# A helical minibinder against a Gordonia toxin

The target is the toxin component of a toxin-antitoxin system from Gordonia, and the binder is a minibinder of 90 residues.

Target sequence: MLIDWSSEFDDFLTRLEESAAAGNAVDRLRLDLLLAELQVLADLEEPPVVESATLKRVRQSKRYVVWRVSHPYREGVAVRLIVWFPDDAHVVVALFSGDKARMGDVFYDSVGPRADVAIEAWKRQTETERGEG

Starting design: RMSREFRQAFWNVILLAGKNYPNNKEFIELIELAQELVRKYDKNGKSKEDKEDLKRVFEELKEAFEKHSGKGTEAAIKLIDALLEILDKQ

In silico complex, binder last:
Amino acid sequence: MLIDWSSEFDDFLTRLEESAAAGNAVDRLRLDLLLAELQVLADLEEPPVVESATLKRVRQSKRYVVWRVSHPYREGVAVRLIVWFPDDAHVVVALFSGDKARMGDVFYDSVGPRADVAIEAWKRQTETERGEG
Amino acid sequence: RMSREFRQAFWNVILLAGKNYPNNKEFIELIELAQELVRKYDKNGKSKEDKEDLKRVFEELKEAFEKHSGKGTEAAIKLIDALLEILDKQ
């Protein structure tokens, strides 16, 4: 699938890339793990129906069916990527990301409302682009 | 820094190559070179010389996708053409 993303995810990815390029070894590992998670999404032929080891439902999100991508266990890092699959089955939207090992439970405190905001913003932007048409 | 539109298109090209040609030496080398040239172009103030070097590697990458003609070739070409168009506007 092709990957679209929110401004929030774009800012996160940009800051992570800059930190890794500056020589931060932990952020280099986080970036490598995030890219592997993006590859899991790219490798999908269609939106998921059932959970897997790397792709699980976010139960806190009630308006939209939202998923999280994870990597196999690595000591000291737990990169999580929050995504949404629009009705058009050719695109997945990366909403935001973070390191659960750094942030702990705070990462999940607002995941549902945060995902809703990101999805609504992406939909407004996409509707404008289609309207340009 | 490169635009969001550019970064998003470029990452999708990288991911398409990884999906369809995960161990192909030609794609690995072209993508590594493209990533280096993007950084150089951005870091050096988007010079005309660096832009032409970057455009050249994007054309080579497009030719590689066309040559292998696998799944995702049409999508990759469309994304690379978008990258080239963005560079022409800078």
């Amino acid at each position: 699938m092709l990957i679209d993303w929110s401004s929030e995810f774009d800012d996160f990815l940009t800051r992570l890339e800059e930190s890794a390029a500056a020589g931060n070894a932990v952020d280099r590992l986080r970036l490598d793990l995030l890219l592997a998670e993006l590859q899991v999404l790219a490798d999908l032929e269609e939106p998921p129906v059932v959970e897997s080891a790397t792709l699980k439902r976010v139960r806190q999100s009630k308006r939209y069916v939202v998923w999280r991508v994870s990597h196999p266990y690595r000591e000291g890092v737990a990169v999580r990527l929050i995504v949404w699959f629009p009705d058009d089955a050719h695109v997945v939207v990366a909403l935001f990301s973070g390191d659960k090992a750094r942030m702990g439970d705070v990462f999940y405190d607002s995941v549902g409302p945060r995902a809703d905001v990101a999805i609504e913003a992406w939909k407004r932007q996409t509707e404008t682009e289609r309207g340009e048409g | 820094r490169m635009s969001r539109e550019f970064r998003q298109a470029f990452w999708n090209v990288i991911l398409l190559a990884g999906k369809n040609y995960p161990n192909n030496k030609e794609f690995i080398e072209l993508i590594e070179l493209a990533q280096e040239l993007v950084r150089k172009y951005d870091k050096n103030g988007k010079s005309k010389e660096d832009k032409e070097d970057l455009k050249r590697v994007f054309e080579e990458l497009k030719e590689a996708f066309e040559k292998h003609s696998g799944k995702g070739t049409e999508a990759a070409i469309k994304l690379i053409d978008a990258l080239l168009e963005i560079l022409d506007k800078q």

All structures here are predicted, and every effect on binding is computed from the modelled interface rather than measured.

The starting design lays its first helix across the target's N-terminal strand and neighbouring helices. In the middle, binder Trp11 and Leu15 meet a largely nonpolar surface that includes target Ile3, Trp5, Leu35 and Leu38. On either side, binder Arg7 and Lys19 form salt bridges with target Asp10 and Glu45, respectively. This design is the first running best.

## Round 1

Leucine 15 to aspartate, with leucine 16 to lysine, ranks far lower than the start. Binder Leu15 rests against target Ile3, Leu38, Gln39 and Ala42, whereas aspartate only hydrogen-bonds to Gln39. The new lysine scarcely reaches target Leu2, which the leucine covered. Placing charges against nonpolar side chains probably accounts for the loss.

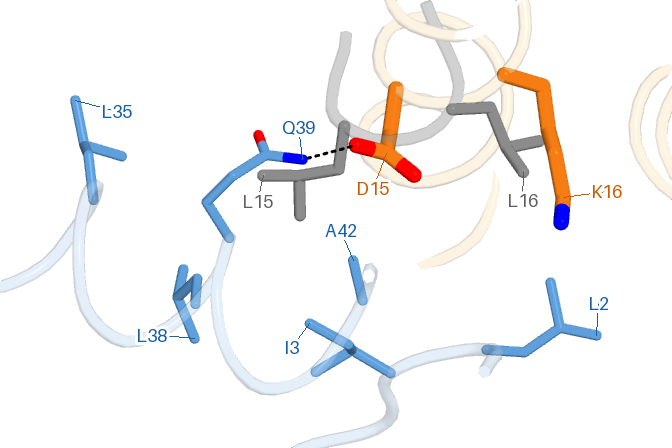
Leucine 15 to aspartate and leucine 16 to lysine near target Leu2, Ile3, Leu38 and Gln39, with old side chains gray, new ones orange and target residues blue. Here and below, any dashes link polar atoms that lie close in one sampled model; only those that persist from model to model count as bonds in the text.

## Round 2

Glutamine 8 to aspartate and lysine 19 to aspartate give a far poorer predicted binder, which the model cannot place reliably. Binder Gln8 had hydrogen-bonded to target Asp4, and binder Lys19 had paired with target Glu45. Each new carboxylate would face another, so repulsion is a likely cause.

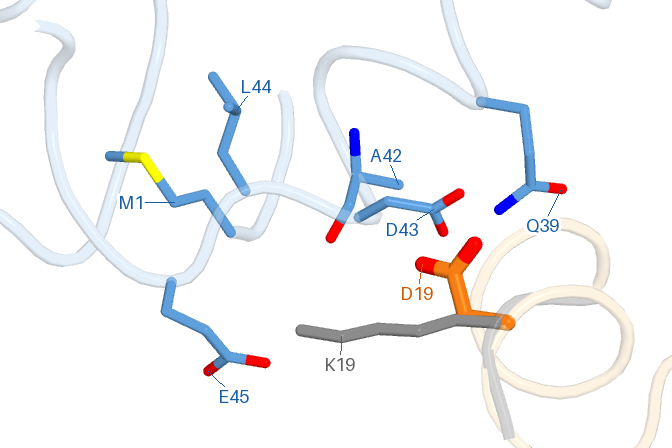
Lysine 19 to aspartate, laid onto the earlier pose near target Ala42, Asp43 and Glu45.

## Round 3

With tryptophan 11 to tyrosine and lysine 19 to arginine, predicted binding is improved. The tyrosine retains contact with target Trp5, Glu17 and Leu35, reaches Leu13 and adds a hydrogen bond to Glu17. The arginine repeats the lysine's interactions with target Ala42, Asp43 and Glu45. A ring tipped with a hydroxyl seems suited to this partly polar site, although neither edit is tested alone. Both enter the running best.

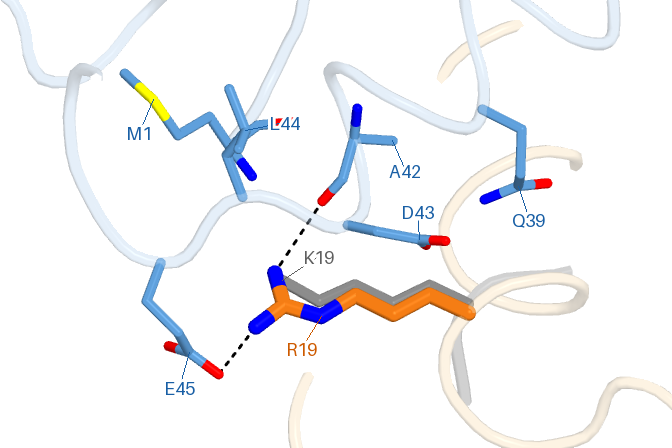
Lysine 19 to arginine beside target Ala42, Asp43 and Glu45.

## Round 4

Asparagine 20 to tyrosine ranks higher and is carried forward. Neither side chain makes lasting contact with the target, and the salt bridge from binder Lys71 to target Glu45 disappears. The contacts do not explain the gain.

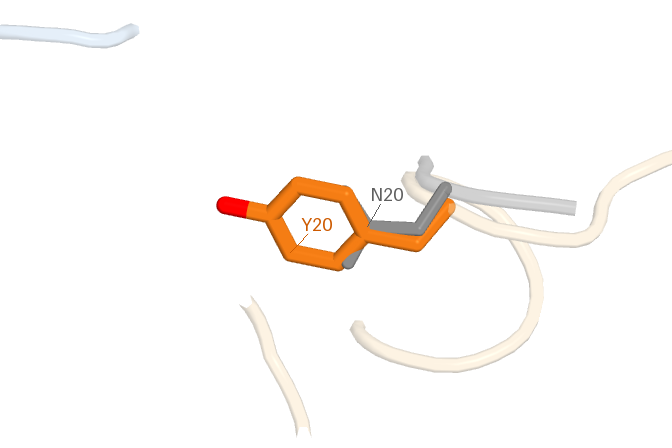
Asparagine 20 to tyrosine, with no target residue close enough to draw.

## Round 5

Tyrosine 11 to arginine, together with leucine 15 to methionine, makes the design far less likely to bind, by the model. No dependable arrangement emerges. Arginine would bring a charge to target Trp5, Leu13 and Leu35, where the ring lay, and flexible methionine may fill the leucine's site less well.

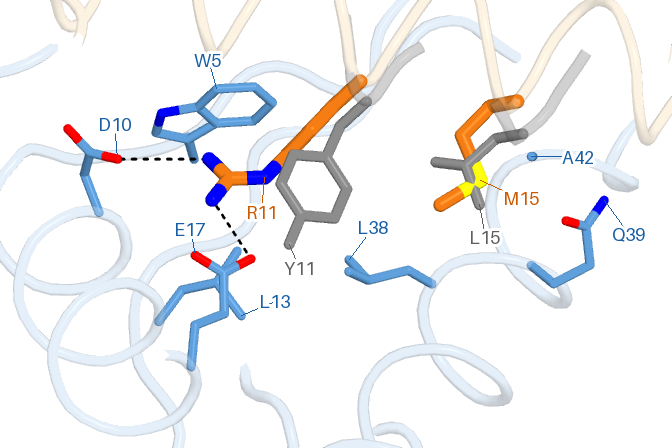
Tyrosine 11 to arginine and leucine 15 to methionine near target Trp5, Leu13, Glu17 and Leu38.

## Round 6

Arginine 7 to tyrosine and asparagine 12 to tryptophan sharply reduce predicted binding and leave the binder's position uncertain. The arginine had bonded to target Asp10 and Thr14, and the asparagine to the backbone of target Ile3. Tyrosine cannot form a salt bridge, and tryptophan may be too bulky beside the strand.

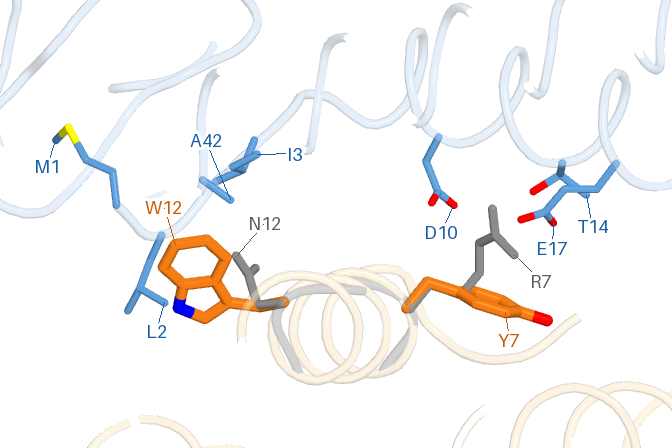
Arginine 7 to tyrosine and asparagine 12 to tryptophan, laid onto the earlier pose near target Leu2, Ile3, Asp10 and Thr14.

## Round 7

Arginine 19 to methionine is inferior by the score. Methionine still lies against target Asp43, but loses the salt bridge to Glu45 and the hydrogen bond to the Ala42 backbone. This single edit suggests that a long side chain is not enough here, and that the charged, hydrogen-bonding tip contributes.

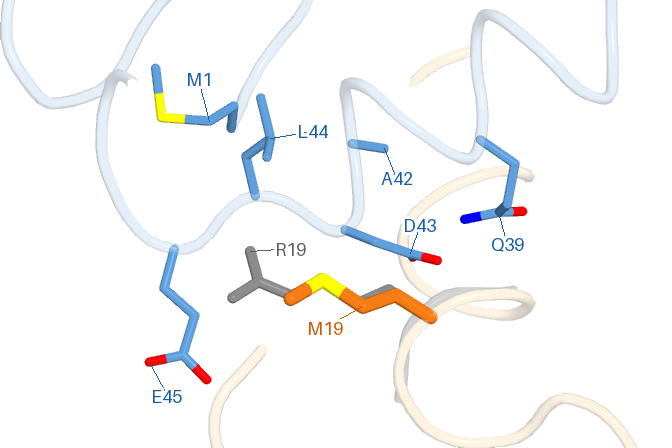
Arginine 19 to methionine beside target Ala42, Asp43 and Glu45.

## Round 8

Tyrosine 11 to leucine, paired with leucine 15 to proline, ranks far lower, and the model finds no convincing complex. The first edit removes the ring that met target Trp5 and the hydroxyl that bonded to Glu17. Proline, lacking a backbone amide hydrogen, probably distorts the binder helix where it faces target Leu38 and Gln39.

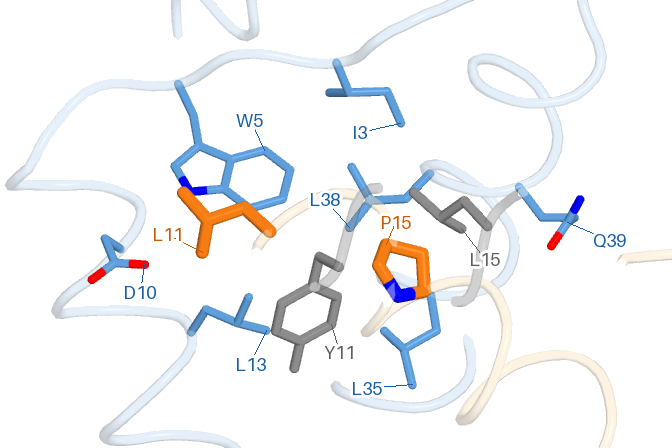
Tyrosine 11 to leucine and leucine 15 to proline near target Ile3, Trp5, Leu35 and Leu38.

## Round 9

Asparagine 12 to lysine and arginine 19 to histidine yield a much poorer predicted binder. The lysine touches target Ile3 but lacks the asparagine's bond to its backbone and its contact with Leu2. Histidine, shorter than arginine and mostly neutral, hydrogen-bonds to target Asp43 while giving up Ala42 and Glu45. Either loss could matter.

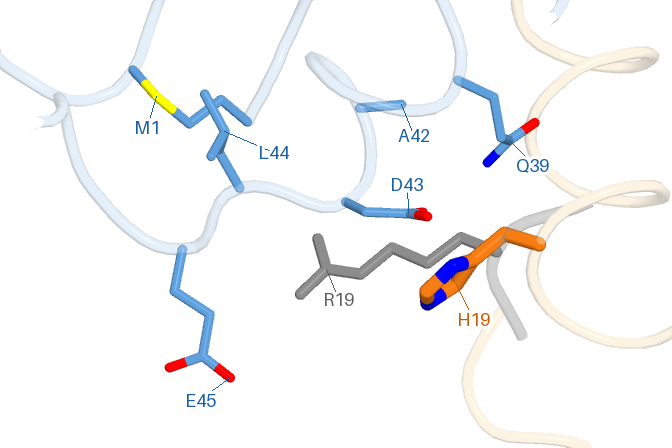
Arginine 19 to histidine beside target Ala42, Asp43 and Glu45.

## Round 10

After arginine 4 to lysine and leucine 15 to lysine, predicted binding is greatly reduced. Binder Lys4 preserves the hydrogen bond to the target Trp5 backbone, but binder Lys15 loses target Ile3 and Leu38. The binder shifts, and its Tyr11 parts from target Leu13 and Glu17. The charge at position 15 is the likelier cause, though it is not isolated.

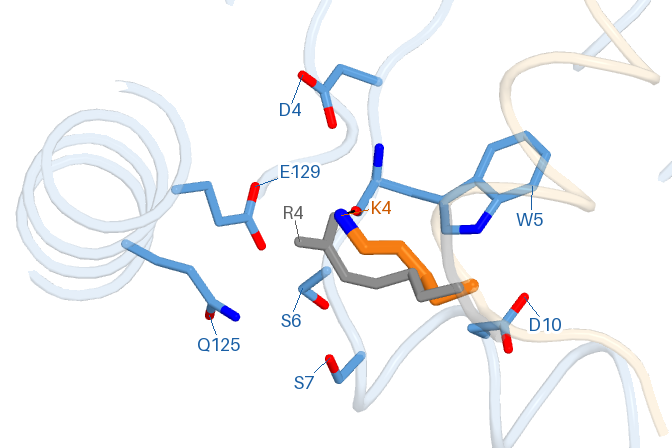
Arginine 4 to lysine near target Trp5, Ser6 and Asp10.

## Round 11

Arginine 7 to alanine with arginine 19 to isoleucine is far inferior by the score. Alanine only grazes the target, losing the bonds to Asp10 and Thr14. Isoleucine sits against target Ala42 and Asp43 but cannot pair with Glu45. Removing salt bridges on both sides of the nonpolar centre plausibly loosens the helix's hold.

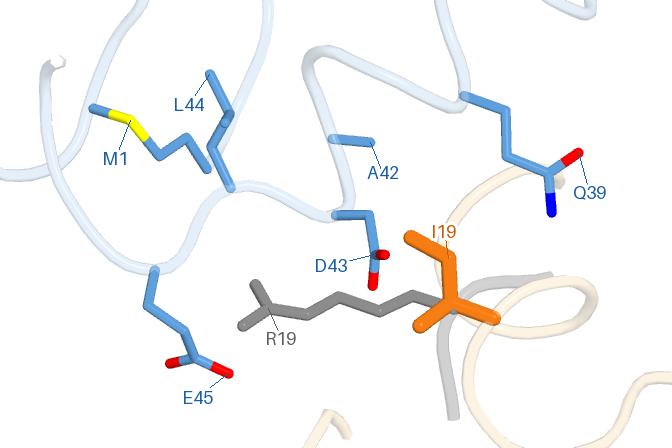
Arginine 19 to isoleucine beside target Ala42, Asp43 and Glu45.

## Round 12

Arginine 4 to glutamate and arginine 7 to phenylalanine make binding much less likely, by the model, with no trustworthy placement. Both arginines had contacted target Asp10. Phenylalanine cannot keep the salt bridge from binder position 7, and the glutamate may repel that same acid.

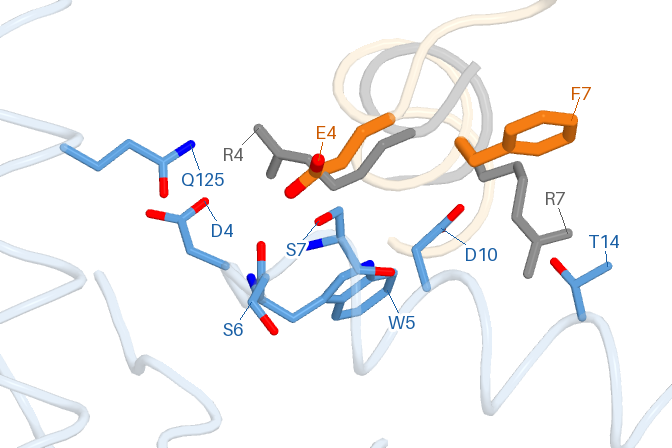
Arginine 4 to glutamate and arginine 7 to phenylalanine near target Trp5, Asp10 and Thr14.

## Round 13

Arginine 1 to asparagine, with tyrosine 11 to valine, ranks lower. The asparagine loses the hydrogen bond to target Thr14. Valine reaches target Trp5 but no longer Leu13, Glu17 or Leu35, and appears too small to span the tyrosine's site. Both edits may contribute.

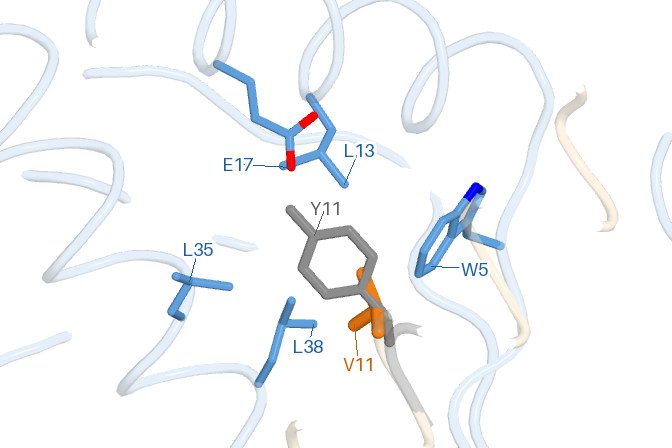
Tyrosine 11 to valine near target Trp5, Leu13, Glu17 and Leu35.

## Round 14

Leucine 15 to glutamine and leucine 16 to phenylalanine produce a far poorer predicted binder. Phenylalanine maintains contact with target Leu2, but glutamine loses target Ile3 and Leu38 while hydrogen-bonding to Gln39. Binder Gln8 and Tyr11 also lose their bonds to target Asp4 and Glu17. Even an uncharged polar group seems a poor substitute for Leu15, although the phenylalanine may share the blame.

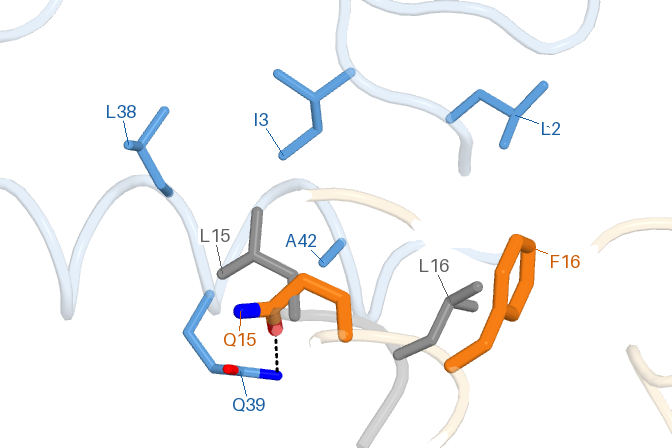
Leucine 15 to glutamine and leucine 16 to phenylalanine near target Leu2, Ile3, Leu38 and Gln39.

## Round 15

Arginine 4 to valine leaves predicted binding essentially unchanged and is not kept. Valine gives up the bond to the target Trp5 backbone and touches Ser7 and Asp10. Binder Arg1 gains a salt bridge with target Asp10, which may compensate.

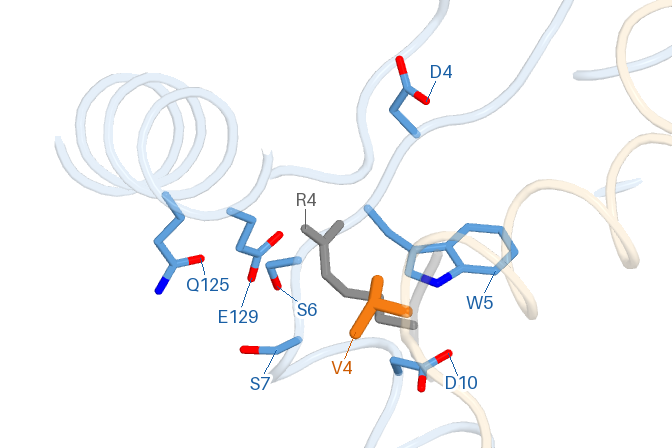
Arginine 4 to valine near target Trp5, Ser7 and Asp10.

## Round 16

Methionine 2 to isoleucine with glutamine 8 to lysine is superior by the score. Binder position 2 has no persistent target contact before or after, whereas Lys8 replaces a hydrogen bond to target Asp4 with a salt bridge. Binder Arg7 also gains contact with target Trp5 and Leu13, and binder Tyr11 with target Leu38. The new charge pair is a plausible reason, though the edits are not separated. Both join the running best.

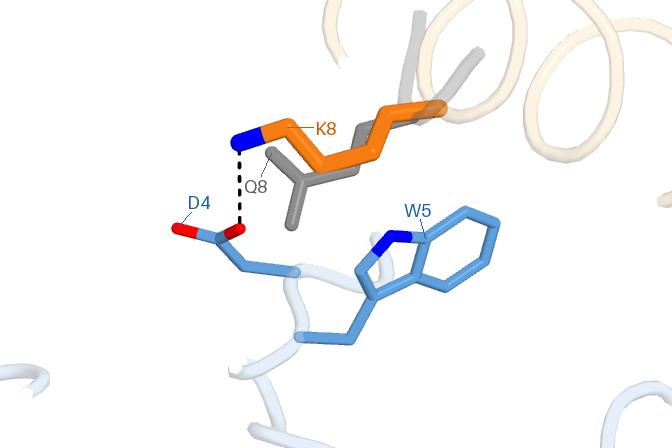
Glutamine 8 to lysine beside target Asp4 and Trp5.

## Round 17

With arginine 4 to methionine and arginine 19 to lysine, the design ranks about the same, and the running best stands. Methionine lies along target Trp5, Ser7 and Asp10 without the arginine's hydrogen bonds. Lysine keeps the bonds to target Ala42 and Glu45 and adds one to the Leu44 backbone, suggesting that either basic residue can serve here.

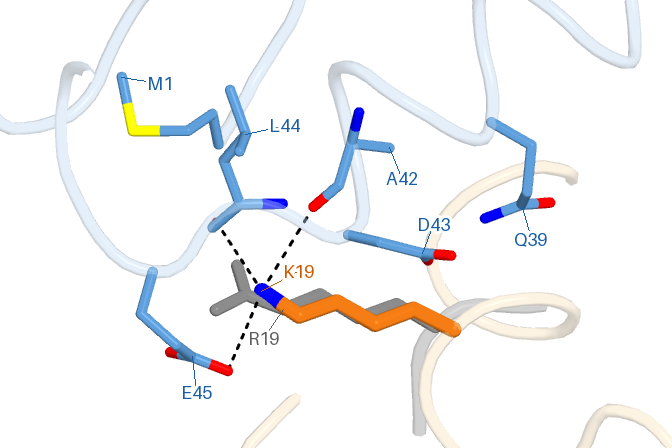
Arginine 19 to lysine beside target Ala42, Leu44 and Glu45.

## Round 18

Arginine 1 to lysine and asparagine 12 to glutamate greatly reduce predicted binding. The lysine loses the salt bridge that binder Arg1 now makes with target Glu18. The glutamate loses the bond to the target Ile3 backbone, and binder Leu15 also parts from Ile3. Unlike an amide, a carboxylate cannot donate a hydrogen bond, which may explain some of the decline.

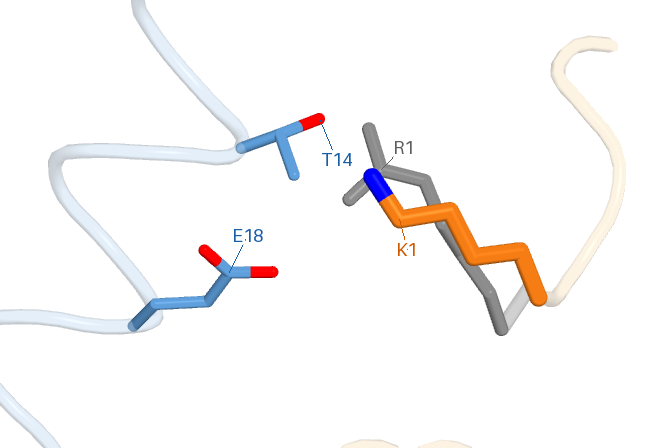
Arginine 1 to lysine near target Thr14 and Glu18.

## Round 19

Arginine 4 to glutamine and leucine 79 to tyrosine give a comparable predicted binder, and neither is kept. Glutamine preserves the bond to the target Trp5 backbone but not that to Gln125. The tyrosine, on the binder's fourth helix, settles against target Leu2, which the leucine only brushed. Any benefit may be offset as binder Asn12 loses packing against target Leu2 and Ile3, and binder Asp42 approaches the like charge of target Glu18.

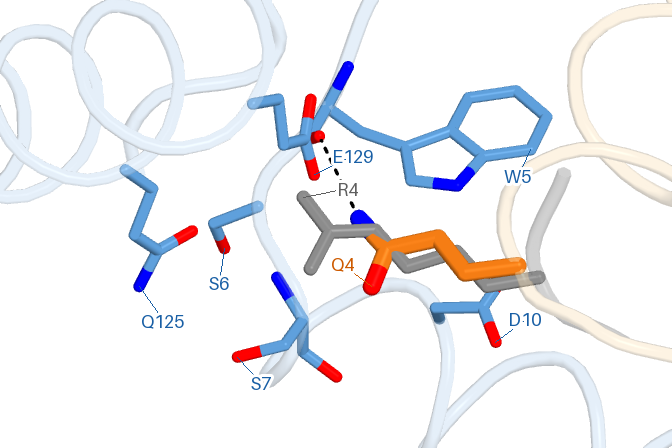
Arginine 4 to glutamine near target Trp5, Ser7, Asp10 and Gln125.

## The resulting design

The overall best is the design from round 16, which ranks far higher than the start and has a confidently predicted interface. It carries methionine 2 to isoleucine, glutamine 8 to lysine, tryptophan 11 to tyrosine, lysine 19 to arginine and asparagine 20 to tyrosine.

Final design: RISREFRKAFYNVILLAGRYYPNNKEFIELIELAQELVRKYDKNGKSKEDKEDLKRVFEELKEAFEKHSGKGTEAAIKLIDALLEILDKQ

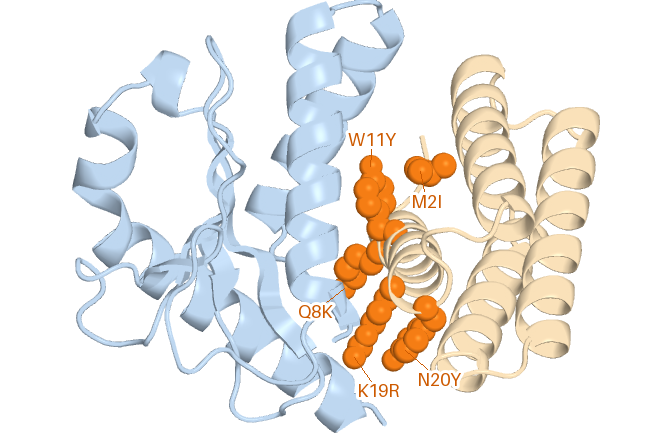
The final complex, with the target pale blue, the binder pale orange and side chains that differ from the start as orange spheres.

## What the target wants from a binder

The predictions favor a helix with a nonpolar centre flanked by positive charges. In the centre, binder Tyr11 spans target Trp5, Leu13, Leu35 and Leu38 while bonding to Glu17. Binder Leu15 covers target Ile3, Leu38 and Ala42, binder Leu16 meets target Leu2, and the small amide of binder Asn12 bonds to the target strand.

On the flanks, the predictions favor binder Arg7 facing target Asp10 and Glu17, binder Lys8 facing target Asp4, and arginine or lysine at position 19 facing target Glu45. Binder Arg1 may help by pairing with target Glu18. Position 4 appears permissive, accepting valine alone and methionine or glutamine alongside other edits. Binder Tyr20 is favored for reasons the contacts do not reveal.

Since most edits come in pairs, these assignments are largely inferences. Within that limit, the predictions favor avoiding polar residues or proline at position 15, loss of the ring at 11, bulky or charged residues at 12, loss of the positive charge at 7 or 19, and acidic side chains opposite the target's own acids.